# Editing a nanobody against a PemK/MazF family toxin

The surface this nanobody covers has a charged side and a largely nonpolar side. On one, an acidic loop lies beside strands that display a phenylalanine, an arginine and an aspartate. On the other, a strand edge and a helix form a patch rich in leucine and valine. The target is a type II toxin-antitoxin system PemK/MazF family toxin from Pseudomonadota.

Target sequence: MIHQWWGEPTAGDIVWCHFPDNIHPRPKPRPALILAVFDDDAPQFTVRVAYGTSQRTTALHRGEFSILRERNAAAYAAAGLSYDTKFDLKQTLDLPYSTQWFSVPPAAPHGQCPKLGVLHPSLVRAVQAAHLAAGE

Starting nanobody: QVQLQESGGGLVQAGGSLRLSCAASGSTVSTSDMTWYRQAPGKQREWVATMREDGSKKYASSVEGRFTLSRDNAKNTVYLQMNSLKPEDTAVYYCNLITVLSSYWGQGTQVTVSS

Modelled complex:
Amino acid sequence: MIHQWWGEPTAGDIVWCHFPDNIHPRPKPRPALILAVFDDDAPQFTVRVAYGTSQRTTALHRGEFSILRERNAAAYAAAGLSYDTKFDLKQTLDLPYSTQWFSVPPAAPHGQCPKLGVLHPSLVRAVQAAHLAAGE
Amino acid sequence: QVQLQESGGGLVQAGGSLRLSCAASGSTVSTSDMTWYRQAPGKQREWVATMREDGSKKYASSVEGRFTLSRDNAKNTVYLQMNSLKPEDTAVYYCNLITVLSSYWGQGTQVTVSS
Repeated sequence: MIHQWWGEPTAGDIVWCHFPDNIHPRPKPRPALILAVFDDDAPQFTVRVAYGTSQRTTALHRGEFSILRERNAAAYAAAGLSYDTKFDLKQTLDLPYSTQWFSVPPAAPHGQCPKLGVLHPSLVRAVQAAHLAAGE
Repeated sequence: QVQLQESGGGLVQAGGSLRLSCAASGSTVSTSDMTWYRQAPGKQREWVATMREDGSKKYASSVEGRFTLSRDNAKNTVYLQMNSLKPEDTAVYYCNLITVLSSYWGQGTQVTVSS
């Protein structure tokens, strides 16, 4: 299978990611947060992504932050989420921004690209704090 | 505040060498991704080399084999050793530190290679 490359993303994008789990060749997709974009092979971009899960979203461990609909409806909507989600800054990977690891989400809310939504500005400090805590 | 200071540029004859430095404050180079770019007059900015936080290094094909990245964690500084310099290496060289959700740029240092 020939992998196609997606157009340049932005740090803070929430994307539909087949996040590697070392069990499945191509896991089912989940929300992931783009922390950084690397253009060293542009227009073939590499992204650093943080793992997102809808499991145990109110039970945060070190290095995690959450987007919960009832606590921050604006951030939930901006992120394009269908479920309350937490992100784990201890679980990050650098992945080729291609069809190998990223798919168009259901309903293609931003067209033919992997984007679900964006990190709301109110959460930038929470992400930075989770990142610091993850390195402890 | 994260701040970057490039130094080590200058005028050099073709075939010569220079070592560029990027000294960081407000962030730690050993836990950051550091990238060198260059921009010649009238041209788009060009990626040169990247050191990832895990120490892995990548070079543009135009400089591979001639340029070498290193870092000194005690001085919080990344270096670009440039050997076998050519006139086409003439540019302002910028370092870029990539952090979570943000990136930071230095002011640039001029490298001029005369034939």

All structures and binding effects described here are computed, and none has been measured. Numbering runs sequentially along each chain and follows no antibody scheme.

The starting binder uses its three variable loops, CDR1 to CDR3, and part of its framework. Its Asp33, Arg52 and Ile98 surround target Phe38. Salt bridges join binder Asp33 and Glu53 to target Arg48, binder Arg52 to target Asp40 and Asp94, and binder Lys58 to target Asp41. The binder's Val100 and Leu101 cover the nonpolar patch.

Each mutant is built from, and compared with, the best design so far. All edits are in the binder.

## Asp33 to Asn, Arg52 to Phe, Glu53 to His and Leu101 to Val

This mutant, edited in all three loops, is predicted to diminish binding greatly. It has no reliable modelled position, so only the old contacts can guide us. The edits remove the charges paired with target Arg48, Asp40 and Asp94 and shorten a nonpolar side chain in CDR3. Any of these could contribute, and the starting design stays.

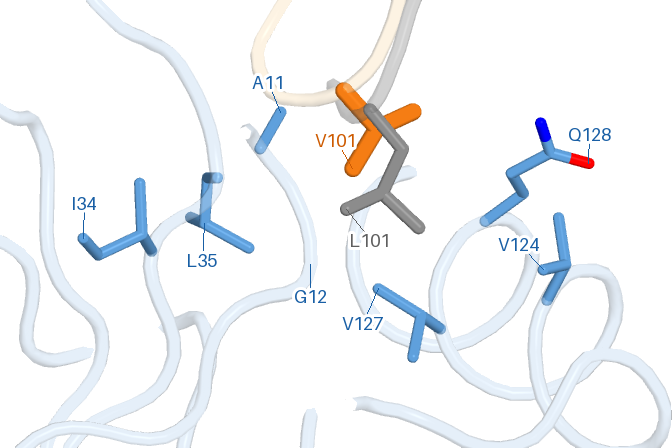
Leu101 to Val, overlaid on the earlier pose, with the old side chain gray, the new one orange, and target residues including Leu35, Val124 and Val127 blue. Each close-up shows one of several predicted models, with close polar atoms joined by dashes; the text follows the consensus of the predictions, so the two can differ.

## Arg52 to Gln and Glu53 to Thr

These CDR2 edits are computed to be unfavorable. Gln52 only grazes target Arg48 and Asp94, giving up the arginine's salt bridges and its packing against target Phe38. Thr53 has no lasting contact to replace the bridge to target Arg48. Binder Lys58 switches from target Asp41 to Asp40, which apparently does not compensate, and the edits are dropped.

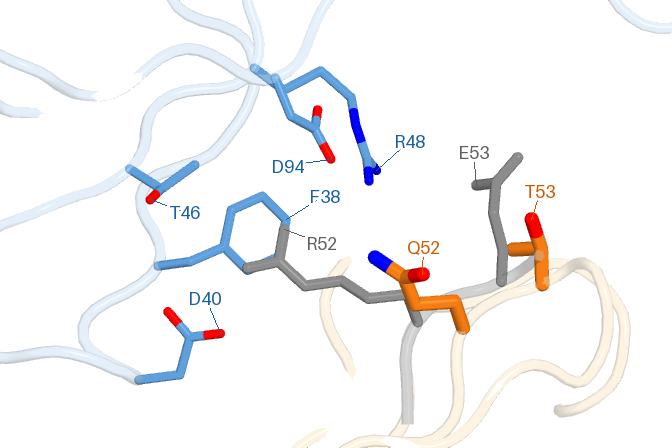
Arg52 to Gln and Glu53 to Thr beside target Phe38, Asp40, Arg48 and Asp94.

## Asp33 to Met and Arg52 to Leu

A large reduction in affinity is expected from this pair, which is not kept. Both original residues touch target Phe38 while pairing with nearby charges. Methionine and leucine could suit the ring but cannot form salt bridges, so nonpolar contact alone may be insufficient here. The mutant's placement is too uncertain to check this.

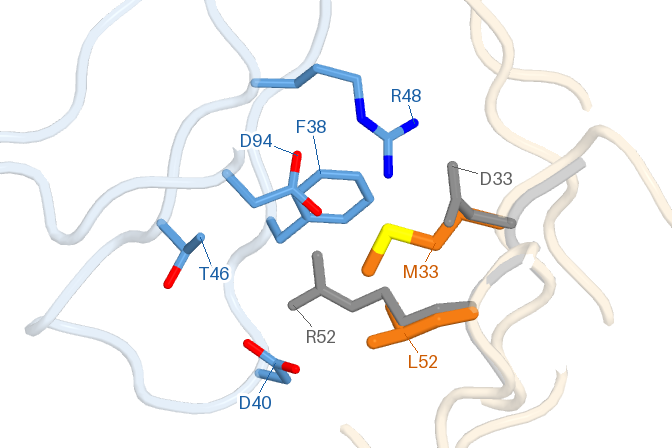
Arg52 to Leu and Asp33 to Met, superimposed on the earlier pose near target Phe38, Arg48 and Asp94.

## Ile98 to Phe

Changing Ile98 to Phe in CDR3 is predicted to impair binding severely. Isoleucine rests against target Phe38, whereas the new ring lies against target Leu35 and Ala36. Binder Lys58 also gains a salt bridge to target Asp40. The new contacts seem a poor exchange for the fit against Phe38, and isoleucine stays.

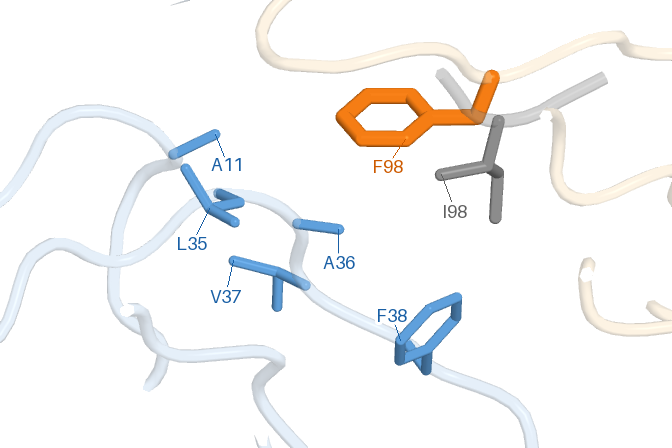
Ile98 to Phe with target Leu35, Ala36 and Phe38.

## Asp33 to Ser, Thr50 to Ala, Arg52 to Gly and Ile98 to Phe

In silico, this mutant underperforms by a wide margin and is discarded. No dependable complex emerges. Thr50 in CDR2 only brushes target Asp40, but the other edits replace the residues around target Phe38 and remove their salt bridges. Since Ile98 to Phe is already very unfavorable alone in the predictions, the cost of the smaller side chains is unclear.

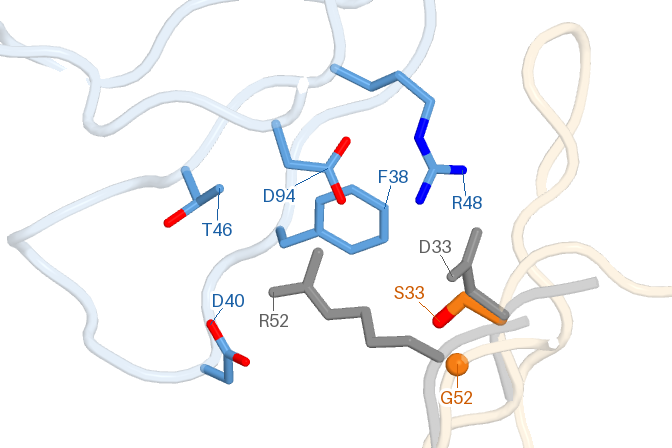
Arg52 to Gly and Asp33 to Ser, placed on the earlier pose beside target Phe38, Asp40, Arg48 and Asp94.

## Thr50 to Asp and Leu101 to Asn

Together these edits are computed to be highly unfavorable, and neither is retained. The binding geometry is unresolved, but chemistry suggests two problems. Asp50 would put a negative charge near target Asp40. Asn101 would put a polar amide where leucine nestles against target Leu119, Val124 and Val127.

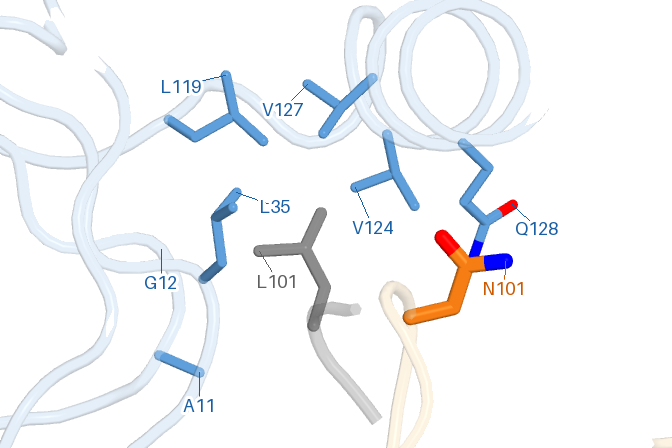
Leu101 to Asn, overlaid on the earlier pose among target Leu35, Leu119, Val124 and Val127.

## Arg52 to Lys and Glu53 to Tyr

These CDR2 edits are predicted to improve binding. Lys52 keeps the contact with target Phe38 and the salt bridge to Asp94, but lets go of Asp40. Binder Lys58 moves from target Asp41 to that aspartate, and framework Trp47 gains contact with Asp41. Tyr53 lies against target Arg48 in place of the old salt bridge.

An aromatic ring is a good partner for arginine's flat, charged end. Unlike the glutamine and threonine tried earlier, this pair keeps both positions engaged, which may explain the difference. Both edits are carried forward.

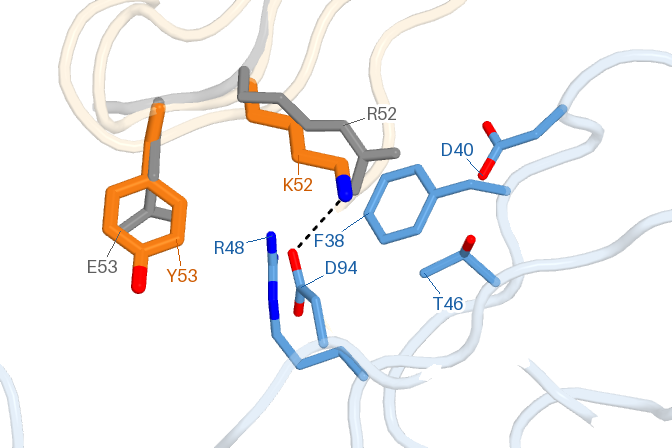
Arg52 to Lys and Glu53 to Tyr beside target Phe38, Asp40, Arg48 and Asp94.

## Asp33 to Lys, Tyr53 to Met, Ile98 to Val and Val100 to Phe

This combination is expected to reduce affinity sharply and is set aside. Without a trustworthy structure, the clearest suspect is Lys33, which would face target Arg48 with a like charge. The mutant also loses the ring at 53, trims a side chain touching target Phe38, and adds bulk where Val100 meets target Leu35, Gln128 and His131.

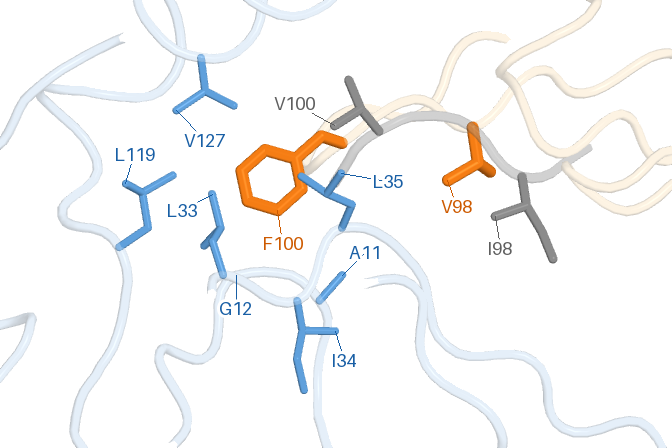
Val100 to Phe and Ile98 to Val with target Gly12, Leu35, Leu119 and Val127.

## Thr99 to Val, Val100 to Pro, Leu101 to Val and Ser102 to Arg

With this stretch of CDR3 rewritten, the mutant outperforms the best design so far in silico. Position 99 remains peripheral. Pro100 keeps contact with target His131, gives up Leu35, and gains a backbone hydrogen bond to Gln128. Val101 preserves the main-chain hydrogen bond with target Leu35 and the packing against Leu119 and Val124, while trading Val127 for Gly12 and Leu35. Arg102 leans on target Val124, where serine only skimmed Gln128, and binder Thr50 now meets target Phe38.

Proline and branched valines restrict the backbone, so they may hold the loop in a shape that fits. No single edit can be credited, and all four are carried forward.

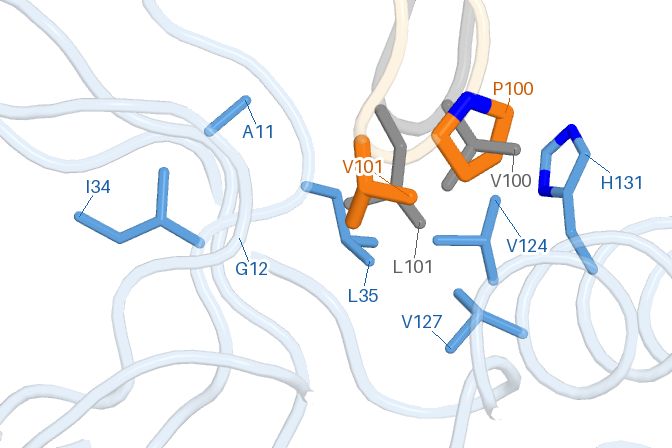
Leu101 to Val and Val100 to Pro with target Gly12, Leu35, Val124 and His131.

## Tyr53 to Ser and Pro100 to Tyr

The pair is predicted to diminish binding greatly and is rejected. Tyr53 lies against target Arg48 and, by now, His131, while serine hardly reaches Arg48. Tyr100 contacts target Leu35, Leu89 and His131 and hydrogen-bonds to Arg48, but the backbone bond to Gln128 disappears. Losing the ring at 53, the proline's rigidity, or both may outweigh the added contact.

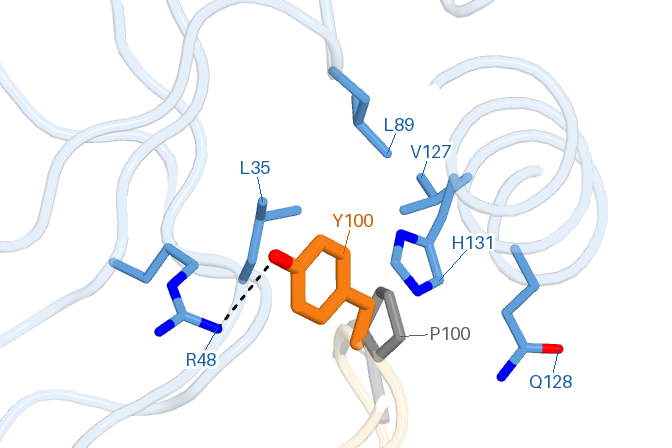
Pro100 to Tyr among target Leu35, Arg48, Leu89, Gln128 and His131.

## Thr31 to Ser

Changing Thr31 to Ser leaves predicted binding about the same. Either residue at this CDR1 position makes only glancing contact with target His131, so threonine's extra methyl group appears to matter little. Thr31 stays.

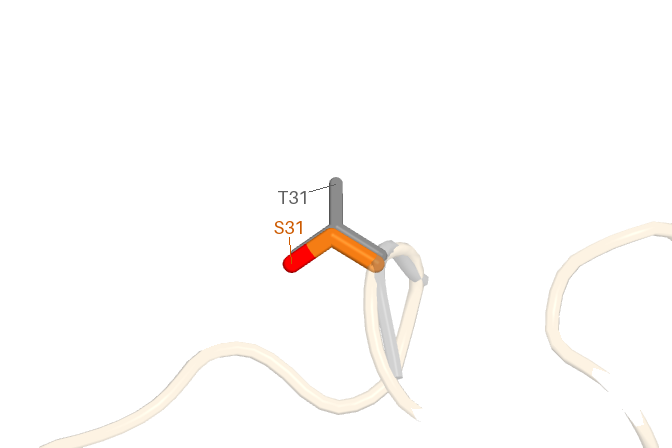
Thr31 to Ser, with no target residue near enough to be shown.

## Lys58 to Tyr and Val99 to Phe

These edits are computed to be roughly neutral and are not adopted. In CDR2, Tyr58 loses lysine's salt bridge to target Asp40 and finds no stable partner. In CDR3, Phe99 reaches target Gln128, His131 and Leu132, covering helix surface that valine scarcely touches. Smaller shifts include binder Thr50 leaving target Phe38. Gains and losses may cancel, or neither edit may matter much.

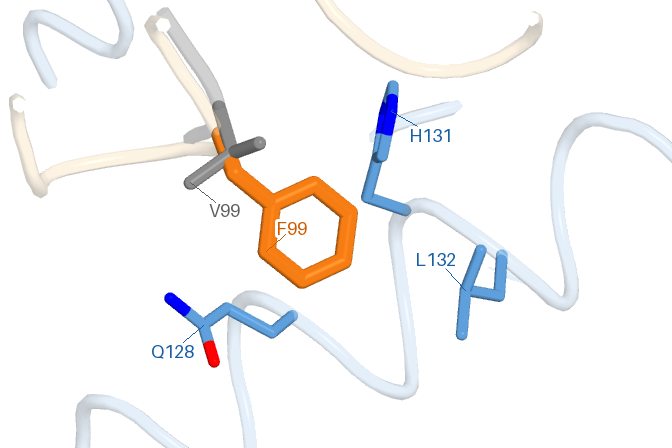
Val99 to Phe beside target Gln128, His131 and Leu132.

## Lys52 to Tyr, Ile98 to Phe, Pro100 to Gln and Val101 to Leu

This mutant underperforms heavily in silico and is dropped. It cannot be placed on the target with any certainty. It removes the charge paired with target Asp94, gives up the proline, and repeats the bulky substitution beside target Phe38. Leucine at 101 is accommodated in the starting design, which makes it a less likely cause.

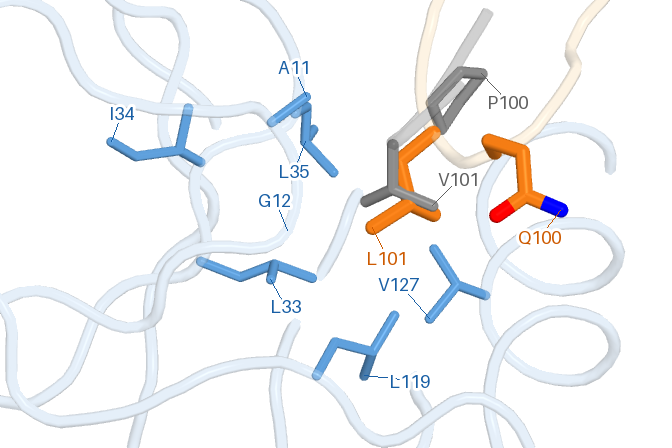
Val101 to Leu and Pro100 to Gln with target Gly12, Leu35, Leu119 and Val127.

## Ile98 to Leu and Val101 to Gly

Binding is predicted to be severely impaired by these CDR3 edits, so neither is kept. The modelling settles on no clear arrangement. Leucine changes the branching of a side chain fitted against target Ala36 and Phe38. Glycine removes the side chain that covers target Gly12, Leu35, Leu119 and Val124, and its flexibility could also loosen the main-chain bond to Leu35.

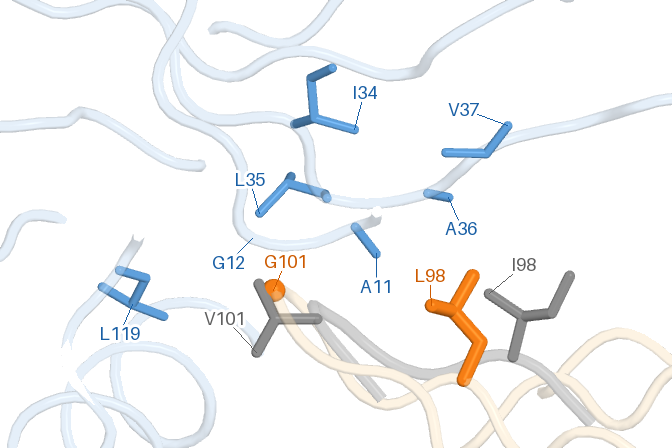
Val101 to Gly and Ile98 to Leu with target Gly12, Leu35, Ala36 and Leu119.

## Met34 to Val

Changing Met34 to Val in CDR1 is expected to enhance affinity, and the edit is carried forward. The contacts do not explain this. Neither residue touches the target consistently, and the only new feature is binder Lys52 approaching the like-charged target Arg48. This position usually points into a nanobody's core, so valine might act by adjusting the neighboring loops.

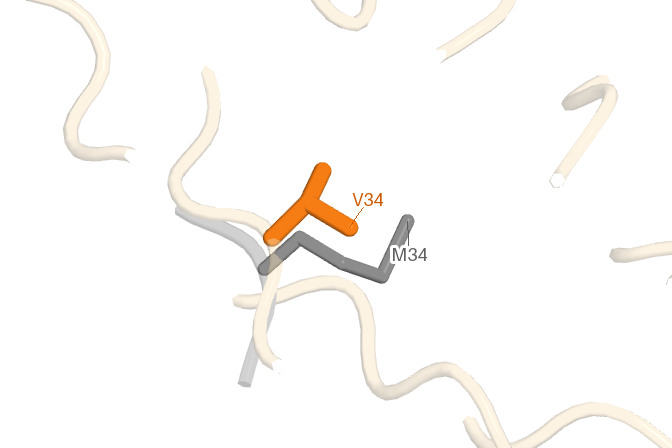
Met34 to Val, with no target residue close enough to appear.

## Asp33 to Pro and Pro100 to Asn

This pair is computed to be strongly unfavorable and is discarded. Its orientation on the target is uncertain. Pro33 cannot replace aspartate's salt bridge to target Arg48 and may distort CDR1. Asn100 would relax the CDR3 backbone where proline meets target Gln128 and His131.

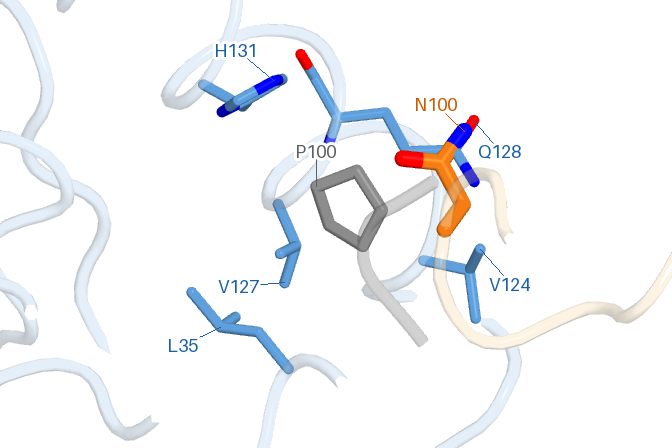
Pro100 to Asn, superimposed on the earlier pose near target Leu35, Gln128 and His131.

## Asp33 to Leu and Lys52 to Glu

These edits are expected to reduce affinity steeply and are not kept. No credible bound structure is available, but the old contacts suggest a charge mismatch. Leu33 removes the acidic partner of target Arg48, while Glu52 would repel target Asp94, which lysine attracts.

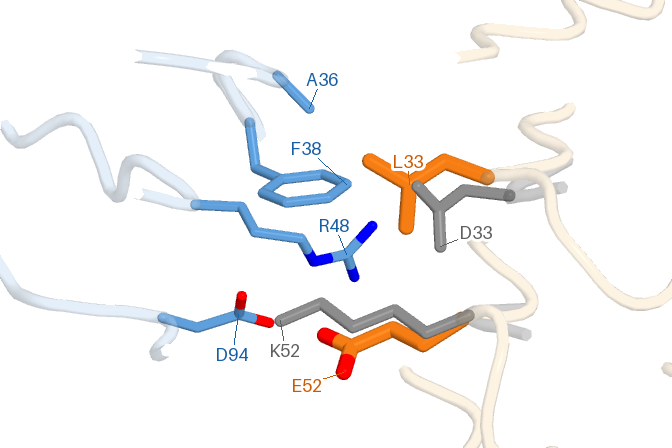
Lys52 to Glu and Asp33 to Leu, placed on the earlier pose beside target Phe38, Arg48 and Asp94.

## The best design overall

The best design carries Met34 to Val, Arg52 to Lys, Glu53 to Tyr, Thr99 to Val, Val100 to Pro, Leu101 to Val and Ser102 to Arg. It far outperforms the starting nanobody in silico, and its interface is predicted with confidence.

Final sequence: QVQLQESGGGLVQAGGSLRLSCAASGSTVSTSDVTWYRQAPGKQREWVATMKYDGSKKYASSVEGRFTLSRDNAKNTVYLQMNSLKPEDTAVYYCNLIVPVRSYWGQGTQVTVSS

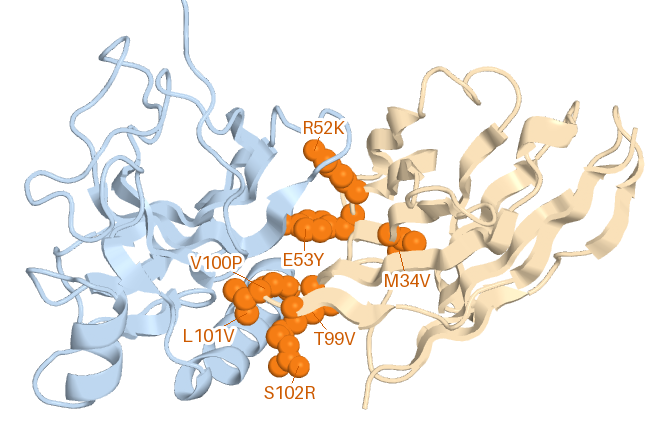
The whole final complex, with the target pale blue, the binder pale orange, and side chains that differ from the start as orange spheres.

## What this target wants from a binder

On the charged side, the predictions favor close packing around target Phe38 combined with matched charges. The binder supplies an acidic Asp33 for target Arg48, a basic Lys52 for target Asp94, and a branched, nonpolar Ile98 against the ring. An aromatic Tyr53 against target Arg48 is favored together with Lys52. Binder Tyr37, Trp47 and Lys58 cover the acidic loop, although Lys58 can be exchanged at little predicted cost when Phe99 accompanies the change.

On the nonpolar side, they favor a compact and probably stiff CDR3. Binder Pro100 offers a backbone hydrogen bond to target Gln128, and an aliphatic residue at 101 covers target Leu119 and Val124 while its main chain pairs with Leu35. Away from the interface, valine is preferred to methionine at binder position 34.

The predictions argue most directly against phenylalanine at binder position 98. They also disfavor removing or reversing the charges at 33 and 52, small polar residues at 53, replacing Pro100, and glycine or asparagine at 101, although these lessons come from combined edits and are less certain.